# A minibinder against the loop face of a bacterial N-acetyltransferase

A phenylalanine, two positions along from a tryptophan, is the landmark of this site on a bacterial N-acetyltransferase. It belongs to a surface of loops that mixes aromatic, polar and charged side chains, which a 90-residue minibinder meets with its strands, loops and a helix. All structures and binding outcomes here are computed from modelled interfaces, and none is measured.

Target sequence: MIHPLADVQSQKIGEGTTIWQFCVVLKNAAIGKNCNINCQVFIENKVVIGDNVTIKPGVQIWDGITVEDDVFIGPNVTFTNDLFPKSKNQNFNLKETIIKKELQ

Starting binder: MLSAIFENDDFIVRLSYHKDTGEIEQEAEDKSGKFSLTMRFPYDIDSDDVDNRPSAEYEGYKNLTSEEKVSLARLLGFSFNSFFRLIRSQ

Predicted starting complex, target first:
């Protein structure tokens, strides 16, 4: 089942897989059978996800990642693209994303 | 109450953790006023698990372009994960 509020552009979604609200799955991604893709998960193009995978909310899976069958990916996990072996750093550009902490 | 604000070119996201109810609240809106979303995630601090059945109140998601939906998804995920780590560091 693909939730109506998910943006699933890929046609390669295995039978029995559920994709919840506010997920985005880009066109060339492949997701296997019987997966549970929790809300607000982002899956890029060059991603292959196996069968029986659970991905908890907010997880981001970028180009170049393969997730094997039966994997559980908990919250607060972000997989990065491996095009540059040293690019595992999660540096956010202040121009693109500004993190502000509101203190009272 | 712990709270934080996250922003990119198109959207702003506000998160708060409500210890009395055990919920993470995530509020998102675009900067032009065509979209809003509030998600409430039950969070059990002892199990360190977030339920995949949050409540959601939203308007205007259909008004977003494909590019905006990608931008939103990236900010929602980043903000949630960053805030989740902040809660766990308490």
């Amino acid at each position: 089942m693909i939730h109506p509020l998910a943006d699933v552009q890929s046609q390669k979604i295995g039978e029995g897989t559920t994709i919840w609200q506010f997920c985005v799955v880009l066109k060339n991604a492949a997701i296997g059978k019987n997966c549970n893709i929790n809300c607000q998960v982002f899956i890029e193009n060059k991603v292959v996800i196996g069968d029986n995978v659970t991905i908890k909310p907010g997880v981001q899976i970028w180009d170049g990642i393969t997730v094997e069958d039966d994997v559980f990916i908990g919250p607060n996990v972000t997989f990065t693209n491996d095009l540059f072996p040293k690019s595992k750093n999660q540096n956010f550009n202040l121009k693109e994303t500004i993190i502000k902490k509101e203190l009272q | 109450m712990l709270s934080a604000i996250f922003e990119n070119d198109d959207f702003i996201v506000r998160l708060s953790y409500h210890k009395d109810t055990g919920e993470i609240e995530q509020e998102a809106e675009d900067k032009s006023g065509k979209f809003s979303l509030t998600m409430r995630f039950p969070y059990d601090i002892d199990s360190d698990d977030v339920d995949n059945r949050p409540s959601a109140e939203y308007e205007g998601y259909k008004n977003l372009t494909s590019e905006e939906k990608v931008s939103l998804a990236r900010l929602l995920g980043f903000s949630f994960n960053s805030f989740f780590r902040l809660i766990r560091s308490q």

The landmark is the target's Phe22, initially surrounded by the binder's Leu37, Met39, Tyr58 and Tyr61. Binder Phe41 lies against target Cys39 and Pro57, and binder Asp49 forms a salt bridge with target Lys56. The binder's helix runs past the target's Asp7, Val24, Phe42 and Gln60. Each step makes one or more replacements in the binder and is compared with the working design, the best so far, which at first is the starting binder.

## The helix and its neighbouring strands

Step 1, V70K+G77S+F84R, gives a poorer predicted binder. In the working design, Val70 rests on the target's Phe42, Gly77 just reaches its Gln40, Gly58 and Gln60, and the binder's Phe84 covers target Pro75 and Asn76. The variant cannot be placed reliably, so its contacts are unknown. Putting charges at two nonpolar contact positions is a plausible cause, but the replacements cannot be judged separately.

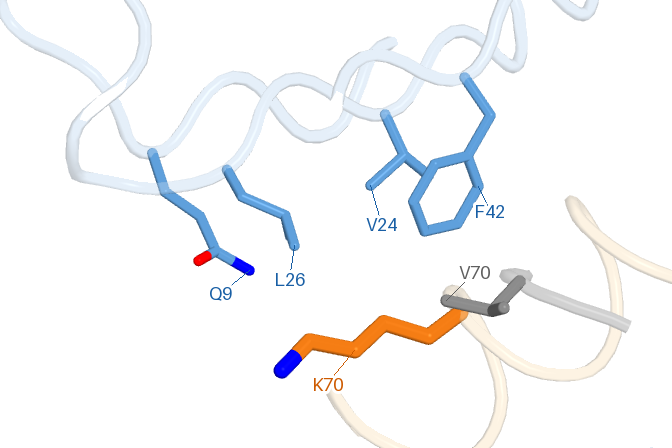
V70K near target Gln9, Val24, Leu26 and Phe42, with the old side chain gray, the new one orange and target residues blue. Here and below, any dashes link polar atoms that lie close in one sampled model; a bond that most other predictions lack is treated as absent in the text.

In step 2, R74K leaves predicted binding about the same. Like the arginine, the helix's new lysine lies against target Phe42 and keeps a backbone hydrogen bond to target Gln60. Both side chains offer a long aliphatic stem, and a backbone bond needs no guanidinium group, which may explain the tolerance. Arg74 stays.

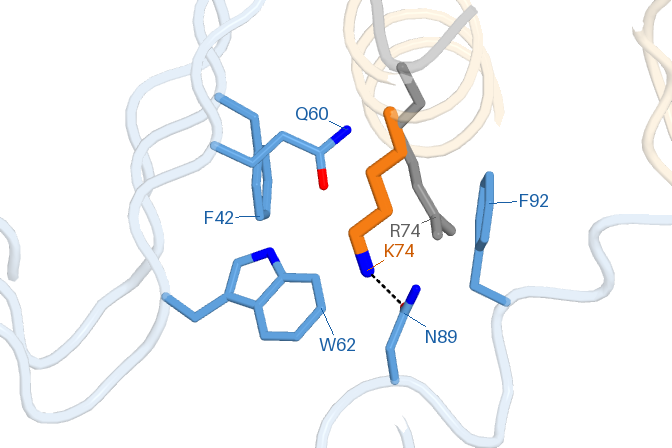
R74K with target Phe42, Gln60 and Trp62.

The modelled interface also holds level in step 3, with I5V+E7D+R74L. Binder positions 5 and 7, on the first strand, have no consistent target contact before or after. Leu74 keeps the Phe42 contact and the backbone bond to Gln60, and also reaches the target's Trp62 as the binder shifts. A nonpolar side chain seems acceptable among these rings, but the set brings no gain and is not adopted.

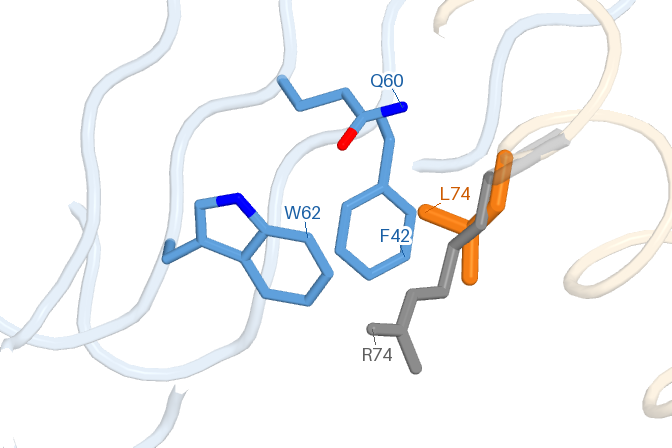
R74L with target Phe42, Gln60 and Trp62.

Step 4 brings L37A+N52L+G77H, which is predicted to bind worse. Alanine shortens a strand residue that touched target Phe22, leucine replaces a loop asparagine lying against target Asn38, and histidine adds bulk where the helix passes target Gln40, Gly58 and Gln60. Lost packing or crowding could be responsible, but the model finds no dependable arrangement in which to check.

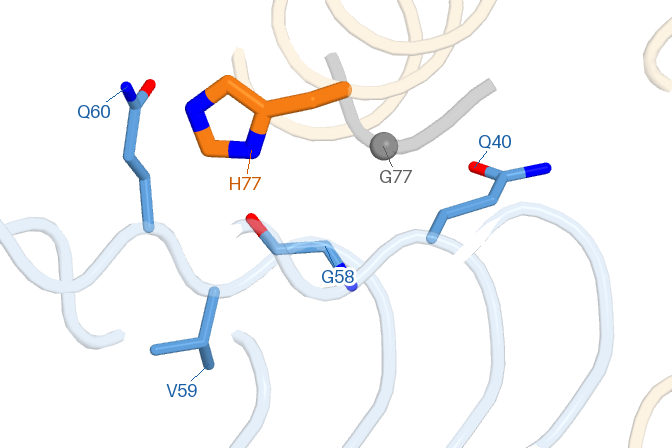
G77H with target Gln40, Gly58, Val59 and Gln60.

With E7I+F41M+V50L in step 5, the modelled interface deteriorates, and the binder's position is again uncertain. Binder Glu7 had no stable contact to lose. The other two strand positions did: Phe41 covered target Cys39 and Pro57, and Val50 made a backbone hydrogen bond to target Lys56. Both remain hydrophobic, so a change in shape may be at fault. The starting binder remains the working design.

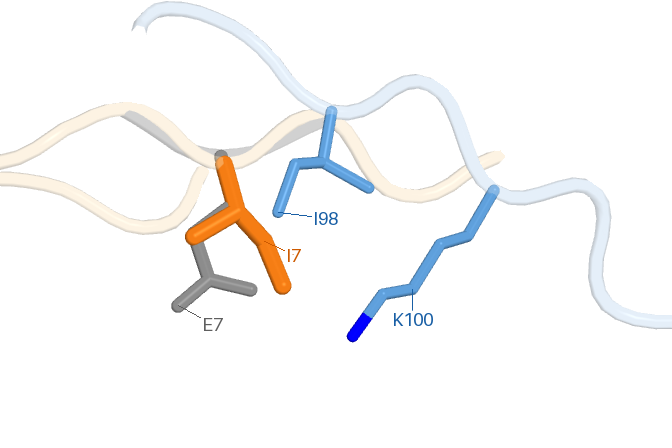
E7I, with the variant laid onto the earlier design's pose, near target Ile98 and Lys100.

## The patch around the target's Phe22

Step 6, A56Y alone, is predicted to stabilize the complex greatly. The binder's Ala56, on the sixth strand, only grazed target Phe22. Tyrosine reaches across the target's Leu5, Gln21 and Phe22 and hydrogen-bonds to its His3, while binder Ala73 gains a contact with target Phe42. The likely explanation is that the ring fills space the methyl group left empty, with a polar tip suited to the edge of the patch. This variant becomes the working design.

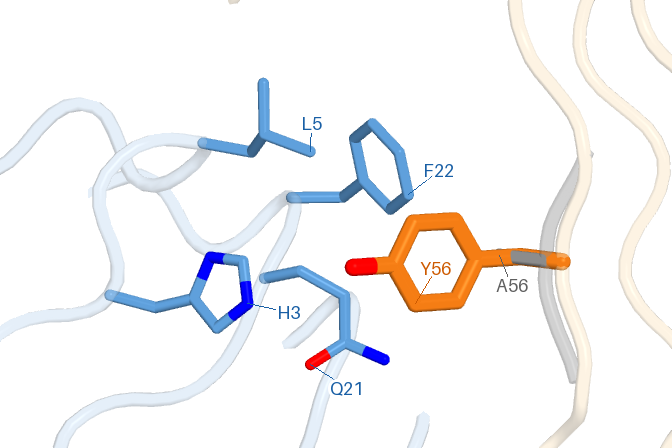
A56Y with target His3, Leu5, Gln21 and Phe22, the old binder laid onto the new pose.

In step 7, L37M+Y56Q+Y61N makes a much poorer predicted binder. Met37 still touches target Phe22. Gln56 contacts and hydrogen-bonds to target Gln21 but gives up His3, Leu5 and Phe22, and Asn61 scarcely reaches the Leu5 and Phe22 that its tyrosine covered. Farther off, binder Val50 loses target Pro75, and binder Arg74 loses a salt bridge to target Glu44 that is present in the working design. Removing two rings from one hydrophobic patch probably costs more than the new hydrogen bond returns.

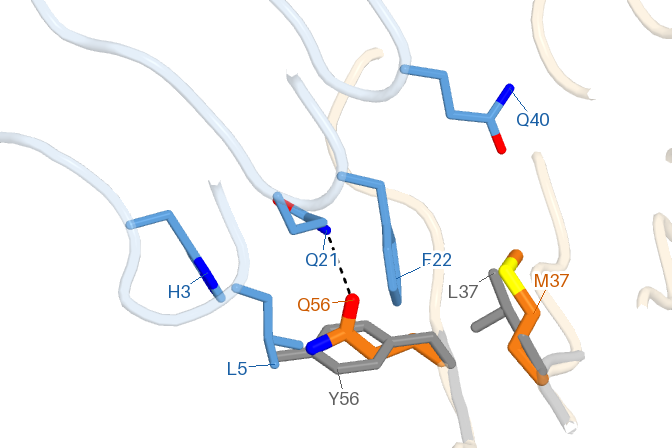
Y56Q and L37M with target His3, Leu5, Gln21, Phe22 and Gln40, the old binder laid onto the new pose.

V50Q+Y56F+Q90K, step 8, is predicted to bind much worse. Gln50 has neither the valine's backbone bond to target Lys56 nor its contact with Pro75. Phe56 keeps the target's Gln21 and Phe22 but trades His3 and Leu5 for Cys39 and Gln40, and the binder's terminal residue loses a faint touch on target Ile99. The binder moves, pulling its Met39 off target Phe22 and Cys39 and its Phe41 off Cys39. With so much disturbed, the loss cannot be assigned to the missing hydroxyl alone.

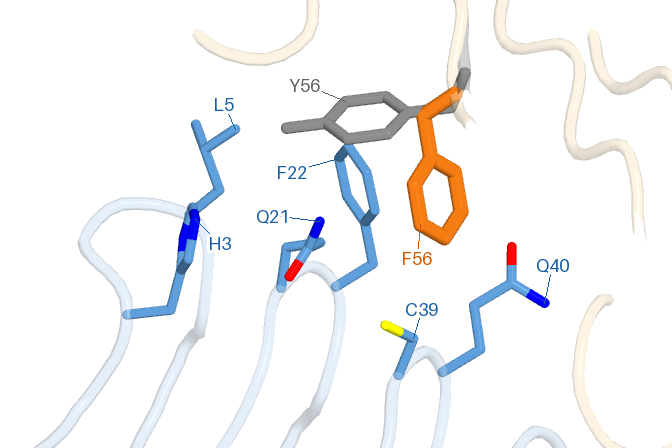
Y56F with target His3, Leu5, Gln21, Phe22, Cys39 and Gln40.

## The target's Phe42 and Asn76 regions and the periphery

Step 9, D9K+F41Y+R74L, is predicted to destabilize the complex. Binder position 9 loses a marginal contact with target Asn91. Tyr41 hydrogen-bonds to target Gln40 instead of covering Cys39 and Pro57, and Leu74 lies against the target's Phe42, Gln60 and Trp62 but cannot pair with Glu44. Binder Tyr61 and Arg85 gain contacts with target Leu5 and Asn76, respectively, while binder Tyr58 leaves Phe22 and Ala73 leaves Phe42. Leu74 was tolerated in step 3, so its companions or the changed background may account for the difference.

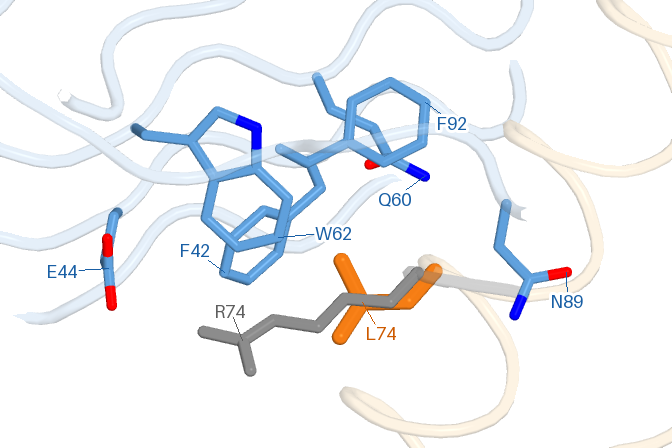
R74L with target Phe42, Glu44, Gln60 and Trp62.

D48N in step 10 makes no appreciable difference to predicted binding. This position on the binder's fifth strand goes from no regular contact to a light brush with target Pro75. Its charge appears to matter little here, and the replacement is not kept.

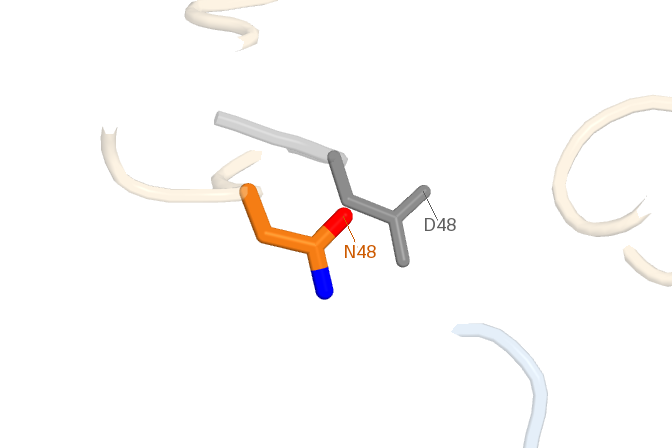
D48N, with no target residue close enough to be drawn.

Step 11, E7D+R53M+Y58S, yields a comparable predicted binder. In the working design, Glu7 has a backbone hydrogen bond with target Asn93 and a salt bridge with target Lys95, and the shorter aspartate holds neither. Met53 settles against target Trp20, which the arginine hardly reached, while Ser58 keeps target Phe22 but loses Leu5. Either the gain offsets the losses or these contacts count for little. The working design is unchanged.

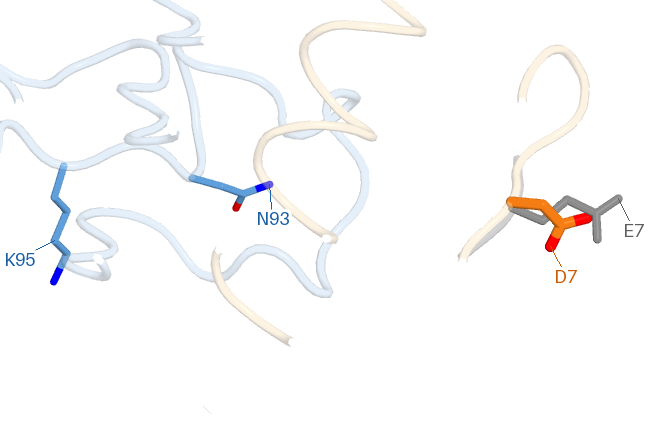
E7D with target Asn93 and Lys95.

The modelled interface deteriorates in step 12 with R74D+F78N+F84L, all in the helix. Asp74 hydrogen-bonds to target Gln60 but loses Phe42 and the salt bridge to Glu44, whose charge it now shares. Asn78 gives up the target's Phe92 and Leu94 for a slight touch on Gln60, and Leu84 keeps target Asn76 but not Pro75. The binder shifts, bringing its Arg88 against Asn76. Reduced nonpolar coverage and the reversed charge are both plausible causes.

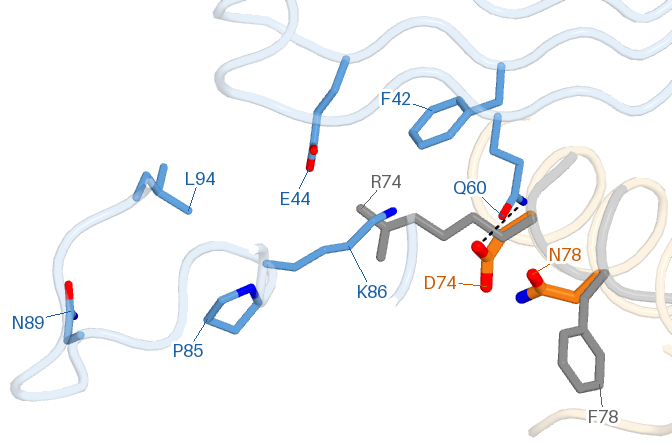
R74D and F78N with target Phe42, Glu44, Gln60 and Leu94.

Step 13, L37M+D48N+N81I, gives a better predicted binder. Met37 preserves the contact with target Phe22, and Asn48 now lies against target Asn76 and hydrogen-bonds to it. On the binder's helix, Ile81 exchanges hydrogen bonds to target Thr78 and the Gly58 backbone for a nonpolar contact with target Leu83. Binder Asn52 gains target Trp20 and a bond to the Cys39 backbone, and binder Phe80 gains target Gly58. Meanwhile, binder Met39 loses Cys39 and Tyr56 loses its bond to His3.

D48N did nothing alone, so the gain may come from Ile81, Met37 or the combination. All three replacements enter the working design.

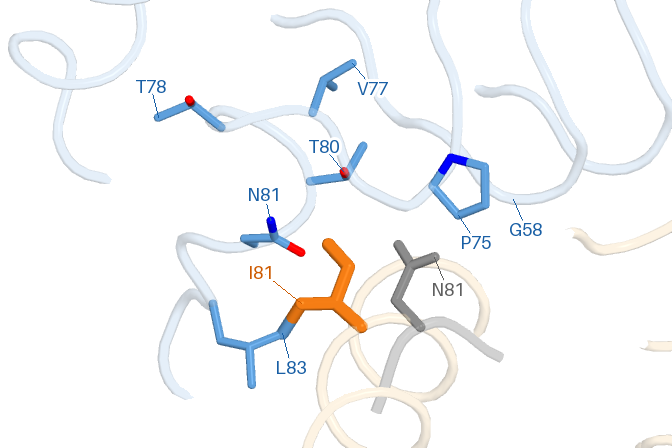
N81I with target Gly58, Pro75, Thr78 and Leu83.

## Around the target's Asp7, Cys39 and Phe92

In step 14, K69I is predicted to bind worse. Both side chains at this helix position touch the target's Asp7, so the contacts alone do not explain the result. Although no salt bridge is seen, lysine probably suits the neighbouring carboxylate better than an uncharged, branched side chain does. Lys69 stays.

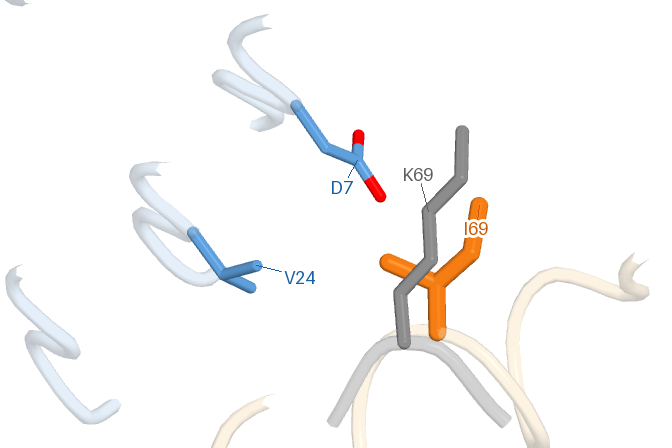
K69I with target Asp7 and Val24.

Predicted binding is essentially unchanged by I5V in step 15. Neither side chain at this position on the binder's first strand keeps contact with the target, consistent with the loss of one carbon having little effect. Ile5 is retained.

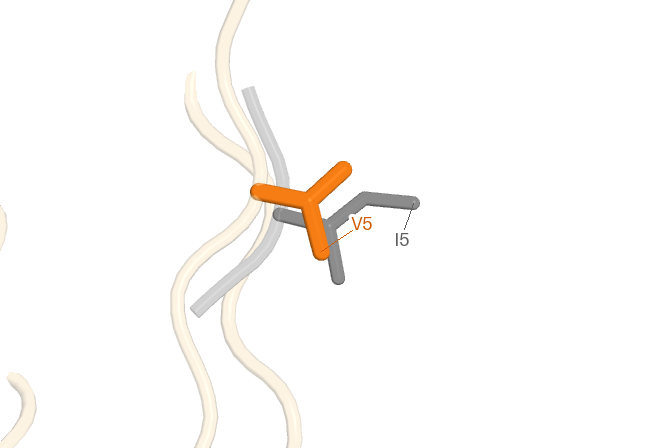
I5V, with no target residue near enough to be drawn.

Step 16, F41E, is predicted to bind about as well as the working design. The glutamate abandons target Cys39 and Pro57, and the binder shifts. Its Met39 leaves target Phe22, and both the Asp49 salt bridge and the Val50 backbone bond to target Lys56 disappear. In exchange, binder Tyr43 meets Pro57, Asp49 makes a backbone bond to Lys56, and Val50 makes one to target Asn36. The new arrangement seems to compensate without offering an advantage, and Phe41 stays.

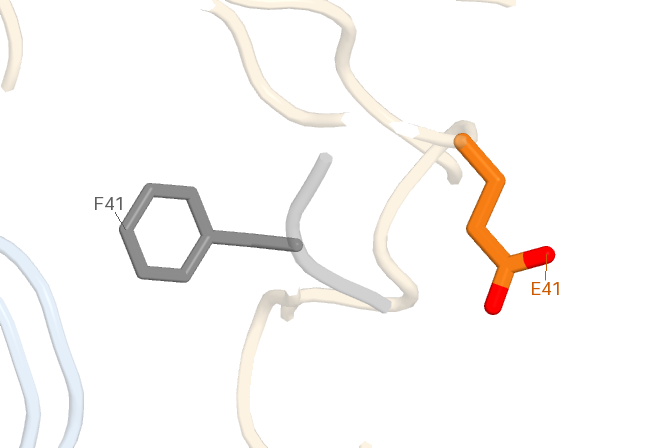
F41E, the old binder laid onto the new pose, with no target residue close enough to be drawn.

With P54V in step 17, the modelled interface neither improves nor deteriorates. Valine takes over the loop proline's contact with target Cys39. Binder Met39 regains Cys39, while binder Asn52 loses target Pro57. Either small nonpolar residue appears to serve, and the proline remains.

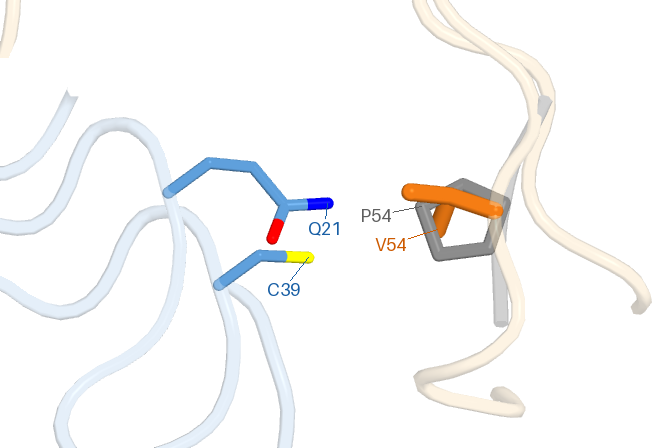
P54V with target Gln21 and Cys39.

F78L, step 18, gives a similar predicted binder. The helix's Phe78, which in this working design touches the target's Phe84, becomes a leucine touching the target's Phe92. One hydrophobic contact replaces another, suggesting that a ring is not essential here. The replacement is not carried forward.

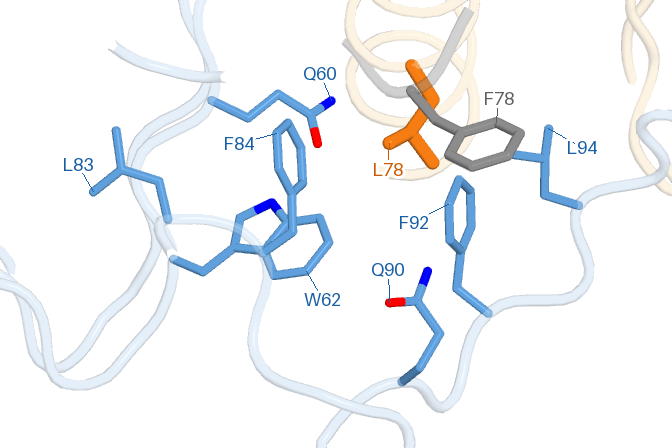
F78L with target Leu83, Phe84, Phe92 and Leu94.

In step 19, F41K is predicted to destabilize the complex severely. Lysine leaves target Cys39 and Pro57 and only skims Pro75 and Asn76. The binder shifts, its Pro54 meeting target Pro57 and its Tyr56 reaching target Cys39 and hydrogen-bonding to Gln40. As with glutamate, binder Met39 loses Phe22 and the original Asp49 and Val50 bonds to target Lys56 break, but no substitute bonds to Lys56 appear. Since glutamate was tolerated, losing the ring is not a sufficient explanation. A positive charge may be unwelcome in the region of Lys56.

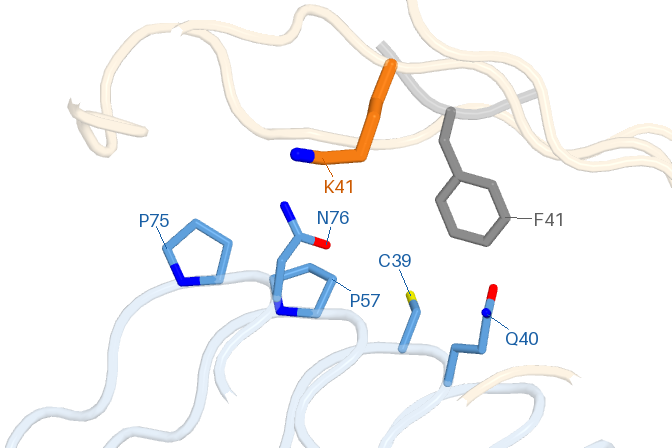
F41K with target Cys39, Gln40, Pro57, Pro75 and Asn76.

## The resulting design and the target's preferences

The best design is the one from step 13, which carries L37M+D48N+A56Y+N81I. It is a much better predicted binder than the start, and its interface is modelled with confidence.

Final binder: MLSAIFENDDFIVRLSYHKDTGEIEQEAEDKSGKFSMTMRFPYDIDSNDVDNRPSYEYEGYKNLTSEEKVSLARLLGFSFISFFRLIRSQ

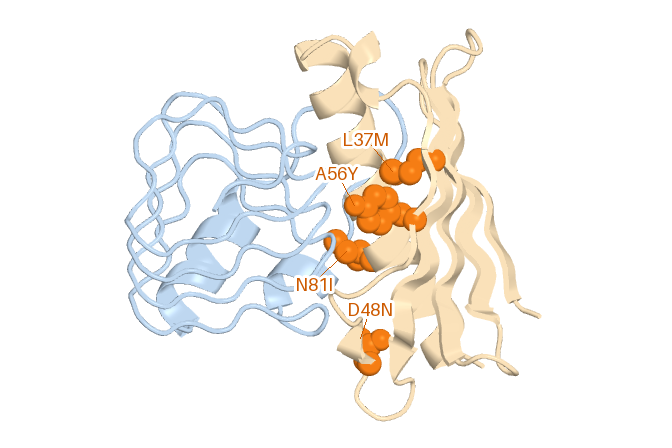
The whole final complex, with the target pale blue, the binder pale orange and the side chains that differ from the start as orange spheres.

The predictions favor, above all, broad aromatic coverage of the target's Leu5, Gln21 and Phe22. Tyrosine at binder position 56 is the only replacement that improves the modelled interface on its own, and its bond to His3 appears dispensable. Binder Met37, Met39, Tyr58 and Tyr61 complete the cover on Phe22, although serine at 58 is tolerated in one combination.

Along the helix, the predictions favor lysine over isoleucine at 69, beside target Asp7. They accept a side chain with a substantial aliphatic portion at 74, against target Phe42, and either phenylalanine or leucine at 78. Binder Ile81 against target Leu83 and Asn48 against target Asn76 are supported only as a set with Met37. In the strands, the best design keeps Phe41 over target Cys39 and Pro57, with Asp49 and Val50 bonded to target Lys56.

The clearest replacements to avoid are lysine at 41 and isoleucine at 69. On the weaker evidence of combined replacements, the predictions also disfavor removing the rings at 56 and 61 together, putting glutamine at 50, and trading the nonpolar contacts of binder positions 70, 78 and 84 for charged or smaller side chains.